Engineer: The target is a helix-turn-helix protein from Micrococcales: MYSEIRLPPGEALWRSNGSAGGVVIPADGCVDLILRDGQEAVAGPSTRWLASGPDGANGSFGLRFPPGRARHLLGVDLHRVADQIVLLEDLVNRGRAMQLREAMIPLEAGPGPTSALSLIAAEVAGSSRWSEAVRRAAFEEAPAKDVSATMSGSDRSFRRRMLATFGYGYATLVRLERARRAQWLLRSGSTIAAAAAETGFADQPHLSREFRRLVGRSPAQFAASSA

The starting nanobody, numbered sequentially along its chain like the target, is: QVQLQESGGGLEQPGGSLRLSCATSGVSVSNRRIGWYRQAPGKQRELVATFNVAGRIDYADFVEGRFTISRDNAKNTVYLQMNGLRPEDTAVYYCHARTMSRGDFPVYDYWGQGTQVTVSS

Predicted structure:
């Protein structure tokens, strides 16, 4: 059983109970803080699908940051942890680890904002203006050259900042956003051909190749899966 | 399979130096928690020095600037340069690496078999 609530800044608090693992999780480009069986972990930004592990004995609990929002909080270039799960204590200093642990522990009793979580959300919001502008450009599929000229002044500096802030490049962000839209269309009942046409894939084979890499299933398999 | 092999231990005089090596296979030495612990007879195993995932180095307080951890990515090897050795540094020194499965949530701690360091009085 999975549930989530959205915090006003855009982060999601989630919980999962009773999963035995092996669930295919599409790449979403997001960073998650995860609490499970007394361990706190960071799932770095995902650019490839992954299979989930089992839930903890008392469930699994998480805080998901939209793409590009976690770099300042974690204090690390996110490409270092892209597509990895690491212990929180192995990534951030002790003070930050304690702060984040204190914010996460109450989620076992039920989701809801605390003063500790509100301070974290405010810090994240205050450091996310650049990444939010880049996300908006990627959603609109703006050409990389135009975005780099506007946001950083050079292609090299833009790529460097993308890798640090998101954990991946701008082209990857565009592909993740495109795949997310295609997933939504397929779950809403669109045909595979319609989803490919509406989301800017060249054809059904192109959509299929991207789905196998990013989503972990073919479009047909994904559309057939039920809640 | 992760394997960690320590070498470079031995007998030294106070004030002497040793360089420990940990050859690794099945795991990269970059972008992970990897380093050195030690255990003296009758004592708990304790951290000496480690890289964390962000590339930061943590030294135990007792190191007091005497030891330096380093790594060579091309050789998949982690080193501990030990200078200013003291009798209380006498212990078995263990290489340690931590990893997590990518999609699972078990923590794996891997240990070498250890190398003895003895500092005579």
């Amino acid at each position: 059983m999975y549930s989530e609530i959205r915090l006003p800044p855009g982060e999601a608090l989630w919980r999962s109970n009773g999963s035995a693992g092996g669930v295919v999780i599409p790449a979403d480009g997001c960073v998650d803080l995860i609490l499970r069986d007394g361990q706190e972990a960071v799932a770095g930004p995902s650019t490839r699908w992954l299979a989930s592990g089992p839930d903890g004995a008392n469930g699994s609990f998480g805080l998901r940051f939209p793409p590009g929002r976690a770099r300042h909080l974690l204090g690390v270039d996110l490409h270092r942890v892209a597509d990895q799960i690491v212990l929180l204590e192995d990534l951030v200093n002790r003070g930050r680890a304690m702060q984040l642990r204190e914010a996460m522990i109450p989620l076992e009793a039920g989701p809801g904002p605390t003063s500790a979580l509100s301070l974290i959300a405010a810090e994240v919001a205050g450091s996310s203006r650049w990444s939010e502008a880049v996300r908006r450009a990627a959603f609109e599929e703006a050409p990389a050259k135009d975005v780099s000229a506007t946001m950083s002044g050079s292609d090299r500096s833009f790529r460097r900042r993308m890798l640090a802030t998101f954990g991946y490049g701008y082209a990857t962000l565009v592909r993740l956003e495109r795949a997310r839209r295609a997933q939504w269309l397929l779950r809403s009942g669109s045909t595979i051909a319609a989803a490919a046409a509406e989301t800017g894939f060249a054809d059904q084979p192109h959509l299929s190749r991207e789905f196998r890499r990013l989503v972990g299933r073919s479009p047909a398999q994904f559309a057939a899966s039920s809640a | 399979q992760v394997q960690l092999q320590e070498s470079g231990g031995g007998l030294e005089q106070p004030g002497g130096s040793l360089r420990l090596s940990c050859a690794t296979s099945g795991v990269s030495v970059s972008n992970r928690r990897i380093g050195w612990y030690r255990q003296a007879p009758g004592k708990q195993r304790e951290l000496v020095a480690t890289f964390n995932v962000a590339g930061r180095i943590d030294y135990a307080d007792f190191v007091e600037g005497r030891f330096t951890i380093s790594r060579d990515n091309a050789k998949n090897t982690v080193y501990l340069q030990m200078n200013g050795l003291r009798p209380e540094d006498t212990a078995v020194y263990y290489c340690h690496a931590r990893t997590m499965s990518r999609g699972d949530f078990p923590v794996y701690d891997y240990w070498g078999q250890g190398t003895q360091v003895t500092v005579s009085s």

Analyst: Nothing here is measured; all structures and effects on binding are a model's predictions.

Engineer: What comes of changing the nanobody's aspartate 104 to glycine, in CDR3?

Analyst: It is predicted to bind much better and becomes the incumbent. Asp104 rests against target Gly53, whereas Gly104 only grazes target Ile85, and nanobody Arg71 now approaches the like-charged target Arg80. These contacts don't explain the gain. Shedding a charge or freeing the loop may help.

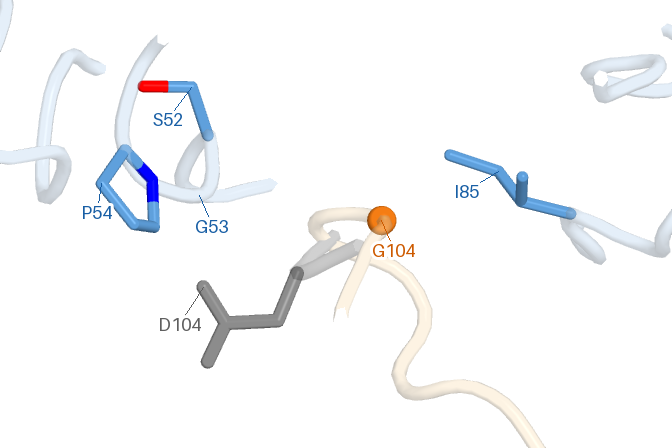
Aspartate 104 to glycine near target Gly53 and Ile85, with the old side chain gray, the new orange and target residues blue. Only one of the repeated predictions is pictured each time, with dashes for its possible hydrogen bonds; the text follows the consensus of the predictions, so the two can differ.

Engineer: And serine 30 to tryptophan, in CDR1?

Analyst: The modelled interface improves, so Trp30 stays. Ser30 has no lasting contact, but Trp30 lies against target His79 and Arg80, and its backbone hydrogen-bonds to Arg80. Nanobody Asn31 trades a bond to Arg80 for one to target Gln84. The broad ring probably covers surface that serine cannot reach.

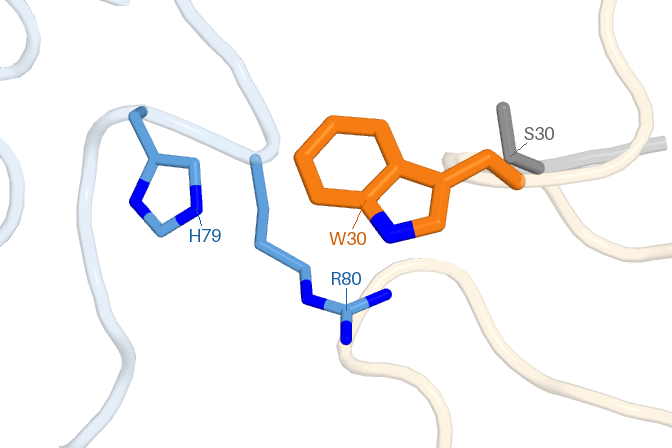
Serine 30 to tryptophan, beside target His79 and Arg80.

Engineer: What about serine 28 to proline with phenylalanine 105 to tyrosine?

Analyst: This mutant is predicted to bind better, and both mutations carry forward. Neither residue at 28 holds a contact. Phe105 touches target Arg36, Gln39, Ala41 and Leu87; Tyr105 keeps the first two and hydrogen-bonds to Gln39. Nanobody Val53 also gains a backbone bond to target Arg80. A hydroxyl plausibly suits this polar patch, but neither mutation can take sole credit.

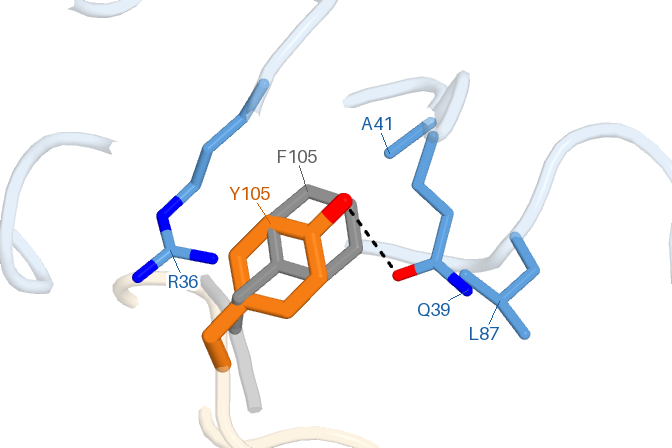
Phenylalanine 105 to tyrosine, among target Arg36, Gln39, Ala41 and Leu87.

Engineer: In CDR2, asparagine 52 to leucine with valine 53 to histidine?

Analyst: The modelled interface deteriorates sharply against the incumbent. Leu52 keeps Asn52's contact with target Asp90 and adds Val92. His53 bonds to target Gln84 but loses Val53's bond to Arg80, while nanobody Trp30 leaves target His79 and Arg80. The pair may be displacing CDR1.

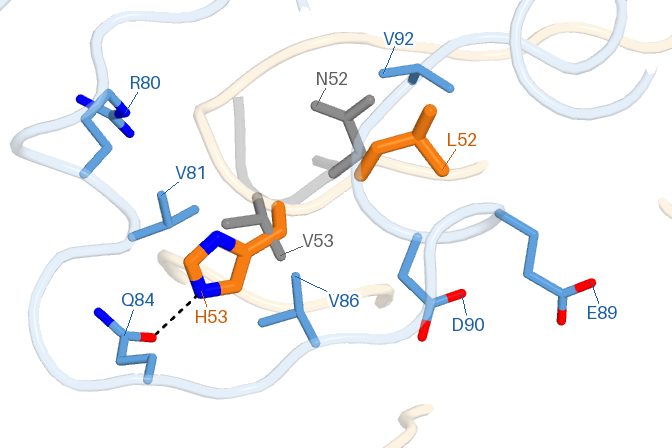
Asparagine 52 to leucine and valine 53 to histidine, near target Arg80, Gln84, Asp90 and Val92.

Engineer: Asparagine 31 to glutamate, in CDR1?

Analyst: Predicted binding is far worse. Asn31 sits against target Arg80, hydrogen-bonds to its backbone, and uses its own backbone to bond to target Gln84. Glu31 merely brushes both, and nanobody Trp30 loses its hold. The acid forms no salt bridge with Arg80, so the amide's fit seems to matter more than an opposite charge.

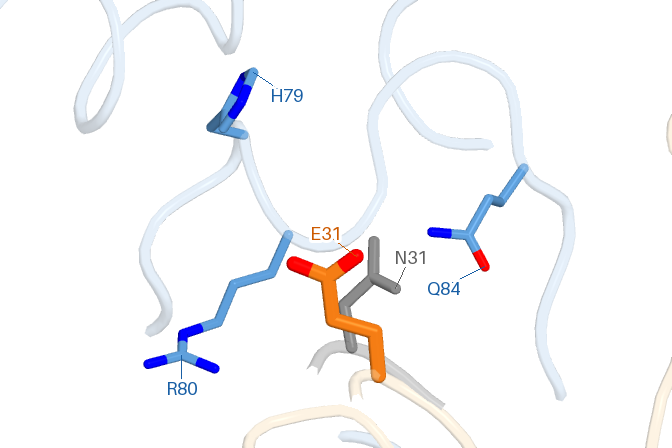
Asparagine 31 to glutamate, by target His79, Arg80 and Gln84.

Engineer: How does glycine 103 to serine with tyrosine 105 to arginine fare?

Analyst: It is predicted to bind worse. Gly103's backbone bond with target Gly53 gives way to one from Ser103 to target Arg36. Arg105 gains a salt bridge with target Asp37 and a bond to Asp55's backbone, but abandons Gln39 and puts positive charge beside Arg36. Either repulsion or the lost bonds could be responsible.

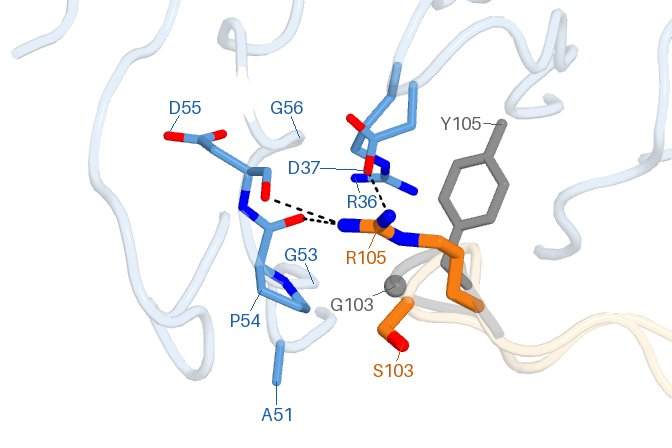
Glycine 103 to serine and tyrosine 105 to arginine, near target Arg36, Asp37, Gly53 and Asp55.

Engineer: And asparagine 31 to serine?

Analyst: The modelled interface deteriorates greatly. Ser31 only skims target Arg80 and Gln84, without Asn31's hydrogen bonds, and nanobody Trp30 again comes away. Being small and polar is apparently not enough.

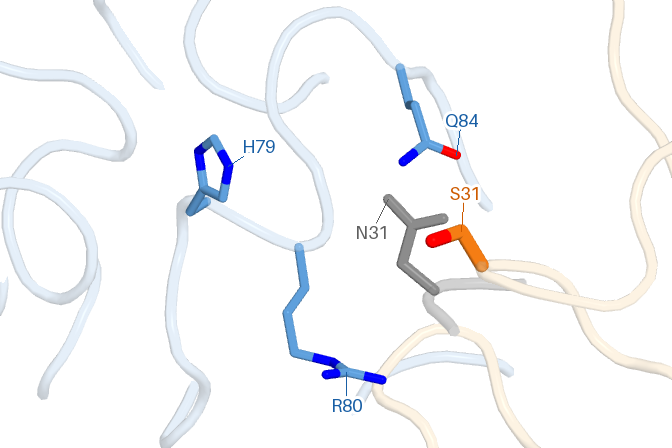
Asparagine 31 to serine, by target His79, Arg80 and Gln84.

Engineer: Arginine 32 to histidine together with valine 53 to glutamate?

Analyst: This mutant is predicted to bind far worse. The model cannot place it reliably, so its contacts are unknown. In the incumbent, Arg32 bonds to target Gln84, and Val53 nestles against target Val86, Asp90 and Leu91. An acid could be unwelcome beside greasy residues and another acid, though His32 may also contribute.

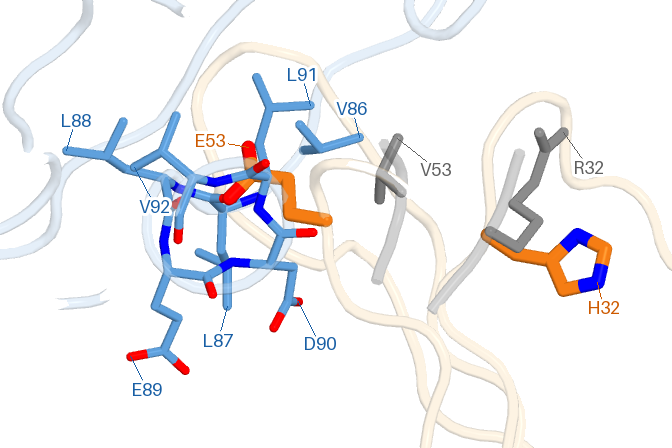
Arginine 32 to histidine and valine 53 to glutamate, laid onto the incumbent's pose near target Val86, Asp90 and Leu91.

Engineer: What does serine 101 to leucine do in CDR3?

Analyst: The modelled interface deteriorates. Ser101 grazes target Ile85, and Leu101 finds no stable partner. Next door, nanobody Arg102 loses hydrogen bonds to the backbones of target Arg48, Trp49 and Asp83, which suggests an indirect effect through loop shape.

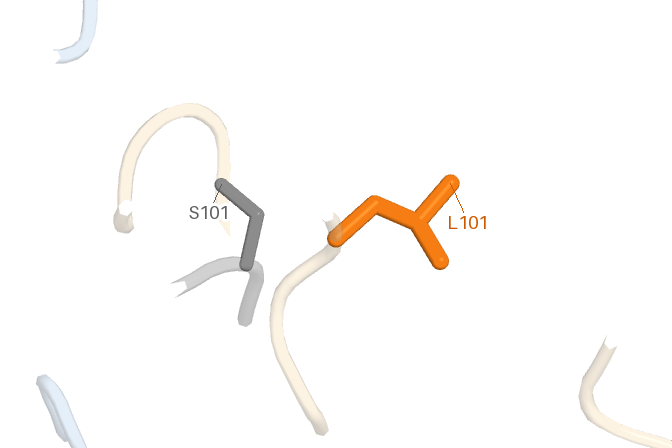
Serine 101 to leucine, with no target residue close enough to draw.

Engineer: Arginine 32 to lysine with serine 101 to arginine?

Analyst: Predicted binding is essentially unchanged, and the incumbent stays. Lys32 preserves the bond to target Gln84, as another long, positive donor might. Arg101 makes no lasting contact. Nanobody Arg102 loses its bond to target Asp83's backbone but keeps those to Arg48 and Trp49, so bulk at 101 need not be harmful.

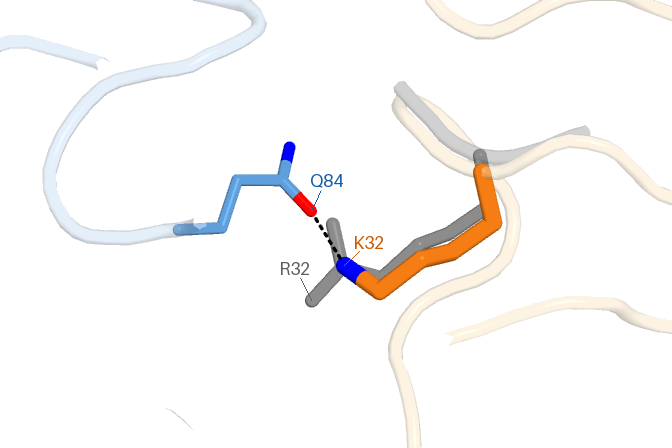
Arginine 32 to lysine, beside target Gln84.

Engineer: And methionine 100 to alanine?

Analyst: That is predicted to bind worse. Met100 lies across target Ile85 and Leu87, while Ala100 scarcely reaches Ile85. Nanobody Arg102 also loses its links to target Arg48, Trp49 and Leu50. Methionine's long, nonpolar chain probably both covers this hydrophobic strand and steadies the loop.

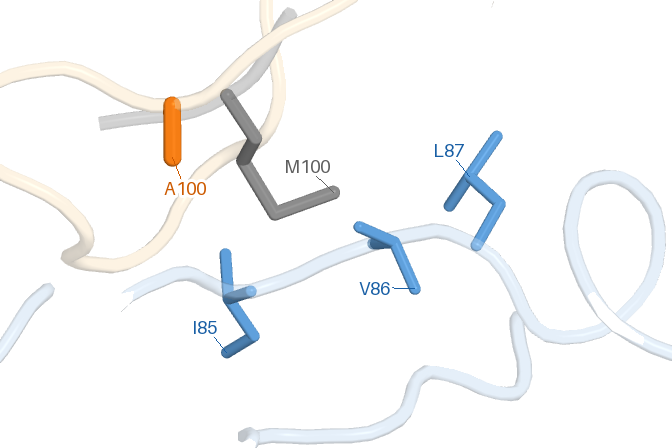
Methionine 100 to alanine, by target Ile85, Val86 and Leu87.

Engineer: What about asparagine 52 to lysine?

Analyst: The modelled interface deteriorates severely. Lys52 still touches target Asp90 and adds bonds to the backbones of Glu89 and Val92. However, nanobody Trp30 loses target His79 and its bond to Arg80, and nanobody Asn31 loses its bond to target Gln84. As in the Leu52 mutant, new local contacts seem to come at CDR1's expense.

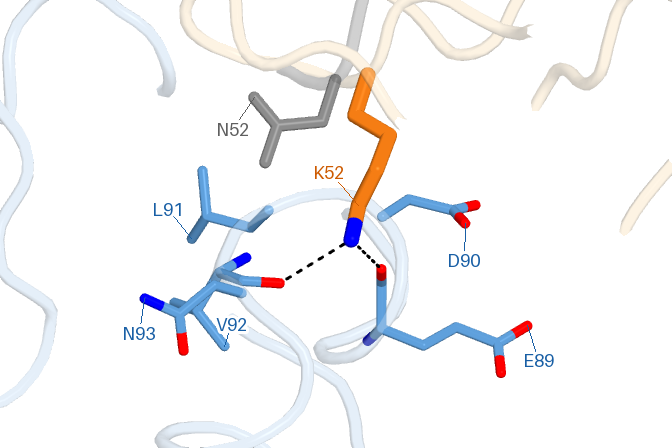
Asparagine 52 to lysine, near target Glu89, Asp90 and Val92.

Engineer: Arginine 32 to tyrosine with serine 101 to isoleucine?

Analyst: Predicted binding is much worse, and no trustworthy arrangement emerges. Arg32's bond to target Gln84 and Ser101's light touch on target Ile85 are both at stake. Both mutants with a ring at 32 fare badly, but each carries a second mutation, so the cause stays open.

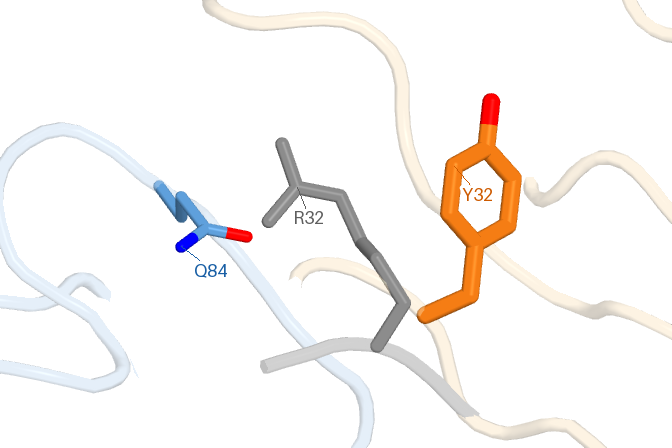
Arginine 32 to tyrosine, beside target Gln84.

Engineer: And asparagine 31 to aspartate?

Analyst: It is predicted to bind far worse. Asp31 keeps only a faint touch on target Gln84, and nanobody Trp30 no longer lies against target His79 and Arg80. Aspartate matches asparagine's size but cannot donate a side-chain hydrogen bond. With the glutamate and serine results, this suggests that Arg80's backbone needs a donor at just the right reach.

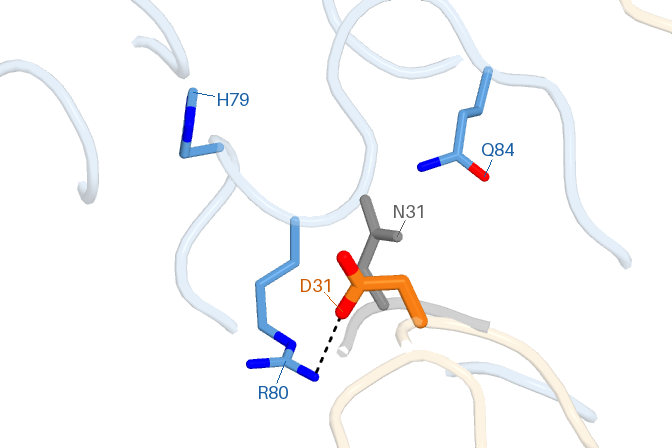
Asparagine 31 to aspartate, by target His79, Arg80 and Gln84.

Engineer: Arginine 98 to serine, in CDR3?

Analyst: The modelled interface deteriorates drastically, leaving the nanobody's placement uncertain. Arg98 leans on target Leu87 and forms salt bridges with Glu89 and Asp90. Serine has neither the length nor the charge, so a key anchor is probably gone.

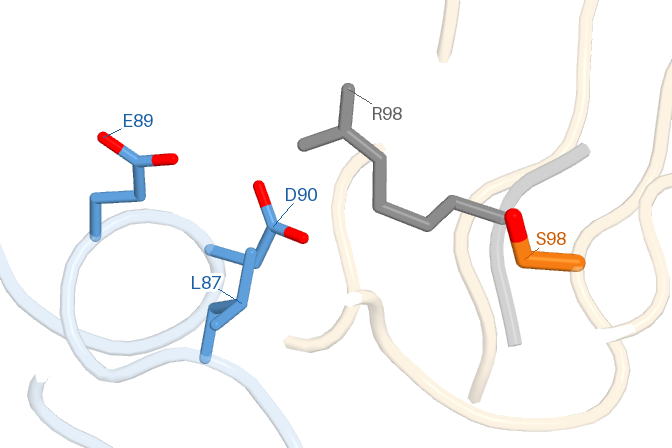
Arginine 98 to serine, near target Leu87, Glu89 and Asp90.

Engineer: Which design comes out best overall?

Analyst: The incumbent, carrying Pro28, Trp30, Gly104 and Tyr105. It is predicted to bind much better than the start, with a confidently modelled interface. Its sequence is: QVQLQESGGGLEQPGGSLRLSCATSGVPVWNRRIGWYRQAPGKQRELVATFNVAGRIDYADFVEGRFTISRDNAKNTVYLQMNGLRPEDTAVYYCHARTMSRGGYPVYDYWGQGTQVTVSS

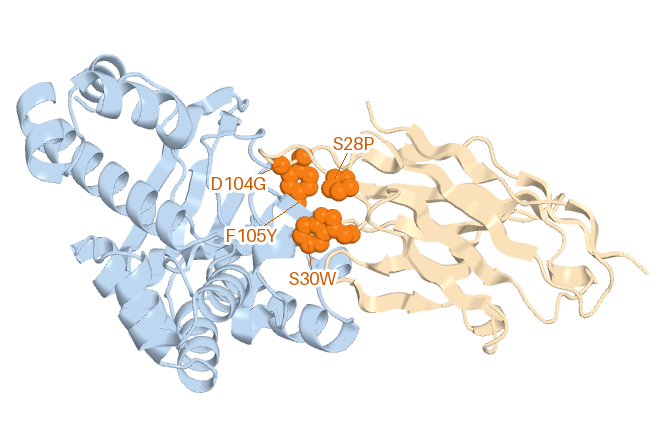
The final complex, with the target pale blue, the nanobody pale orange and side chains that differ from the start as orange spheres.

Engineer: So what does this target want from a binder?

Analyst: Around target His79, Arg80 and Gln84, the predictions favor a broad aromatic at nanobody position 30, asparagine at 31 and a long, positive donor at 32. They favor Arg98 facing target Glu89 and Asp90, and nonpolar Val53 and Met100 over the target's Ile85 to Leu87 strand. Glycine suits 104, and tyrosine appears to suit 105, beside target Gln39. Nanobody Arg33 and Arg102 form salt bridges with target Asp90 and Asp83 respectively, though neither is varied here.

The predictions disfavor acids or serine at 31, lysine at 52, leucine at 101 and shortening 98 or 100. Rings at 32, histidine or glutamate at 53 and arginine at 105 are suspect, but only from paired mutations. Above all, avoid gaining a local contact at the cost of CDR1's hold on target His79 and Arg80.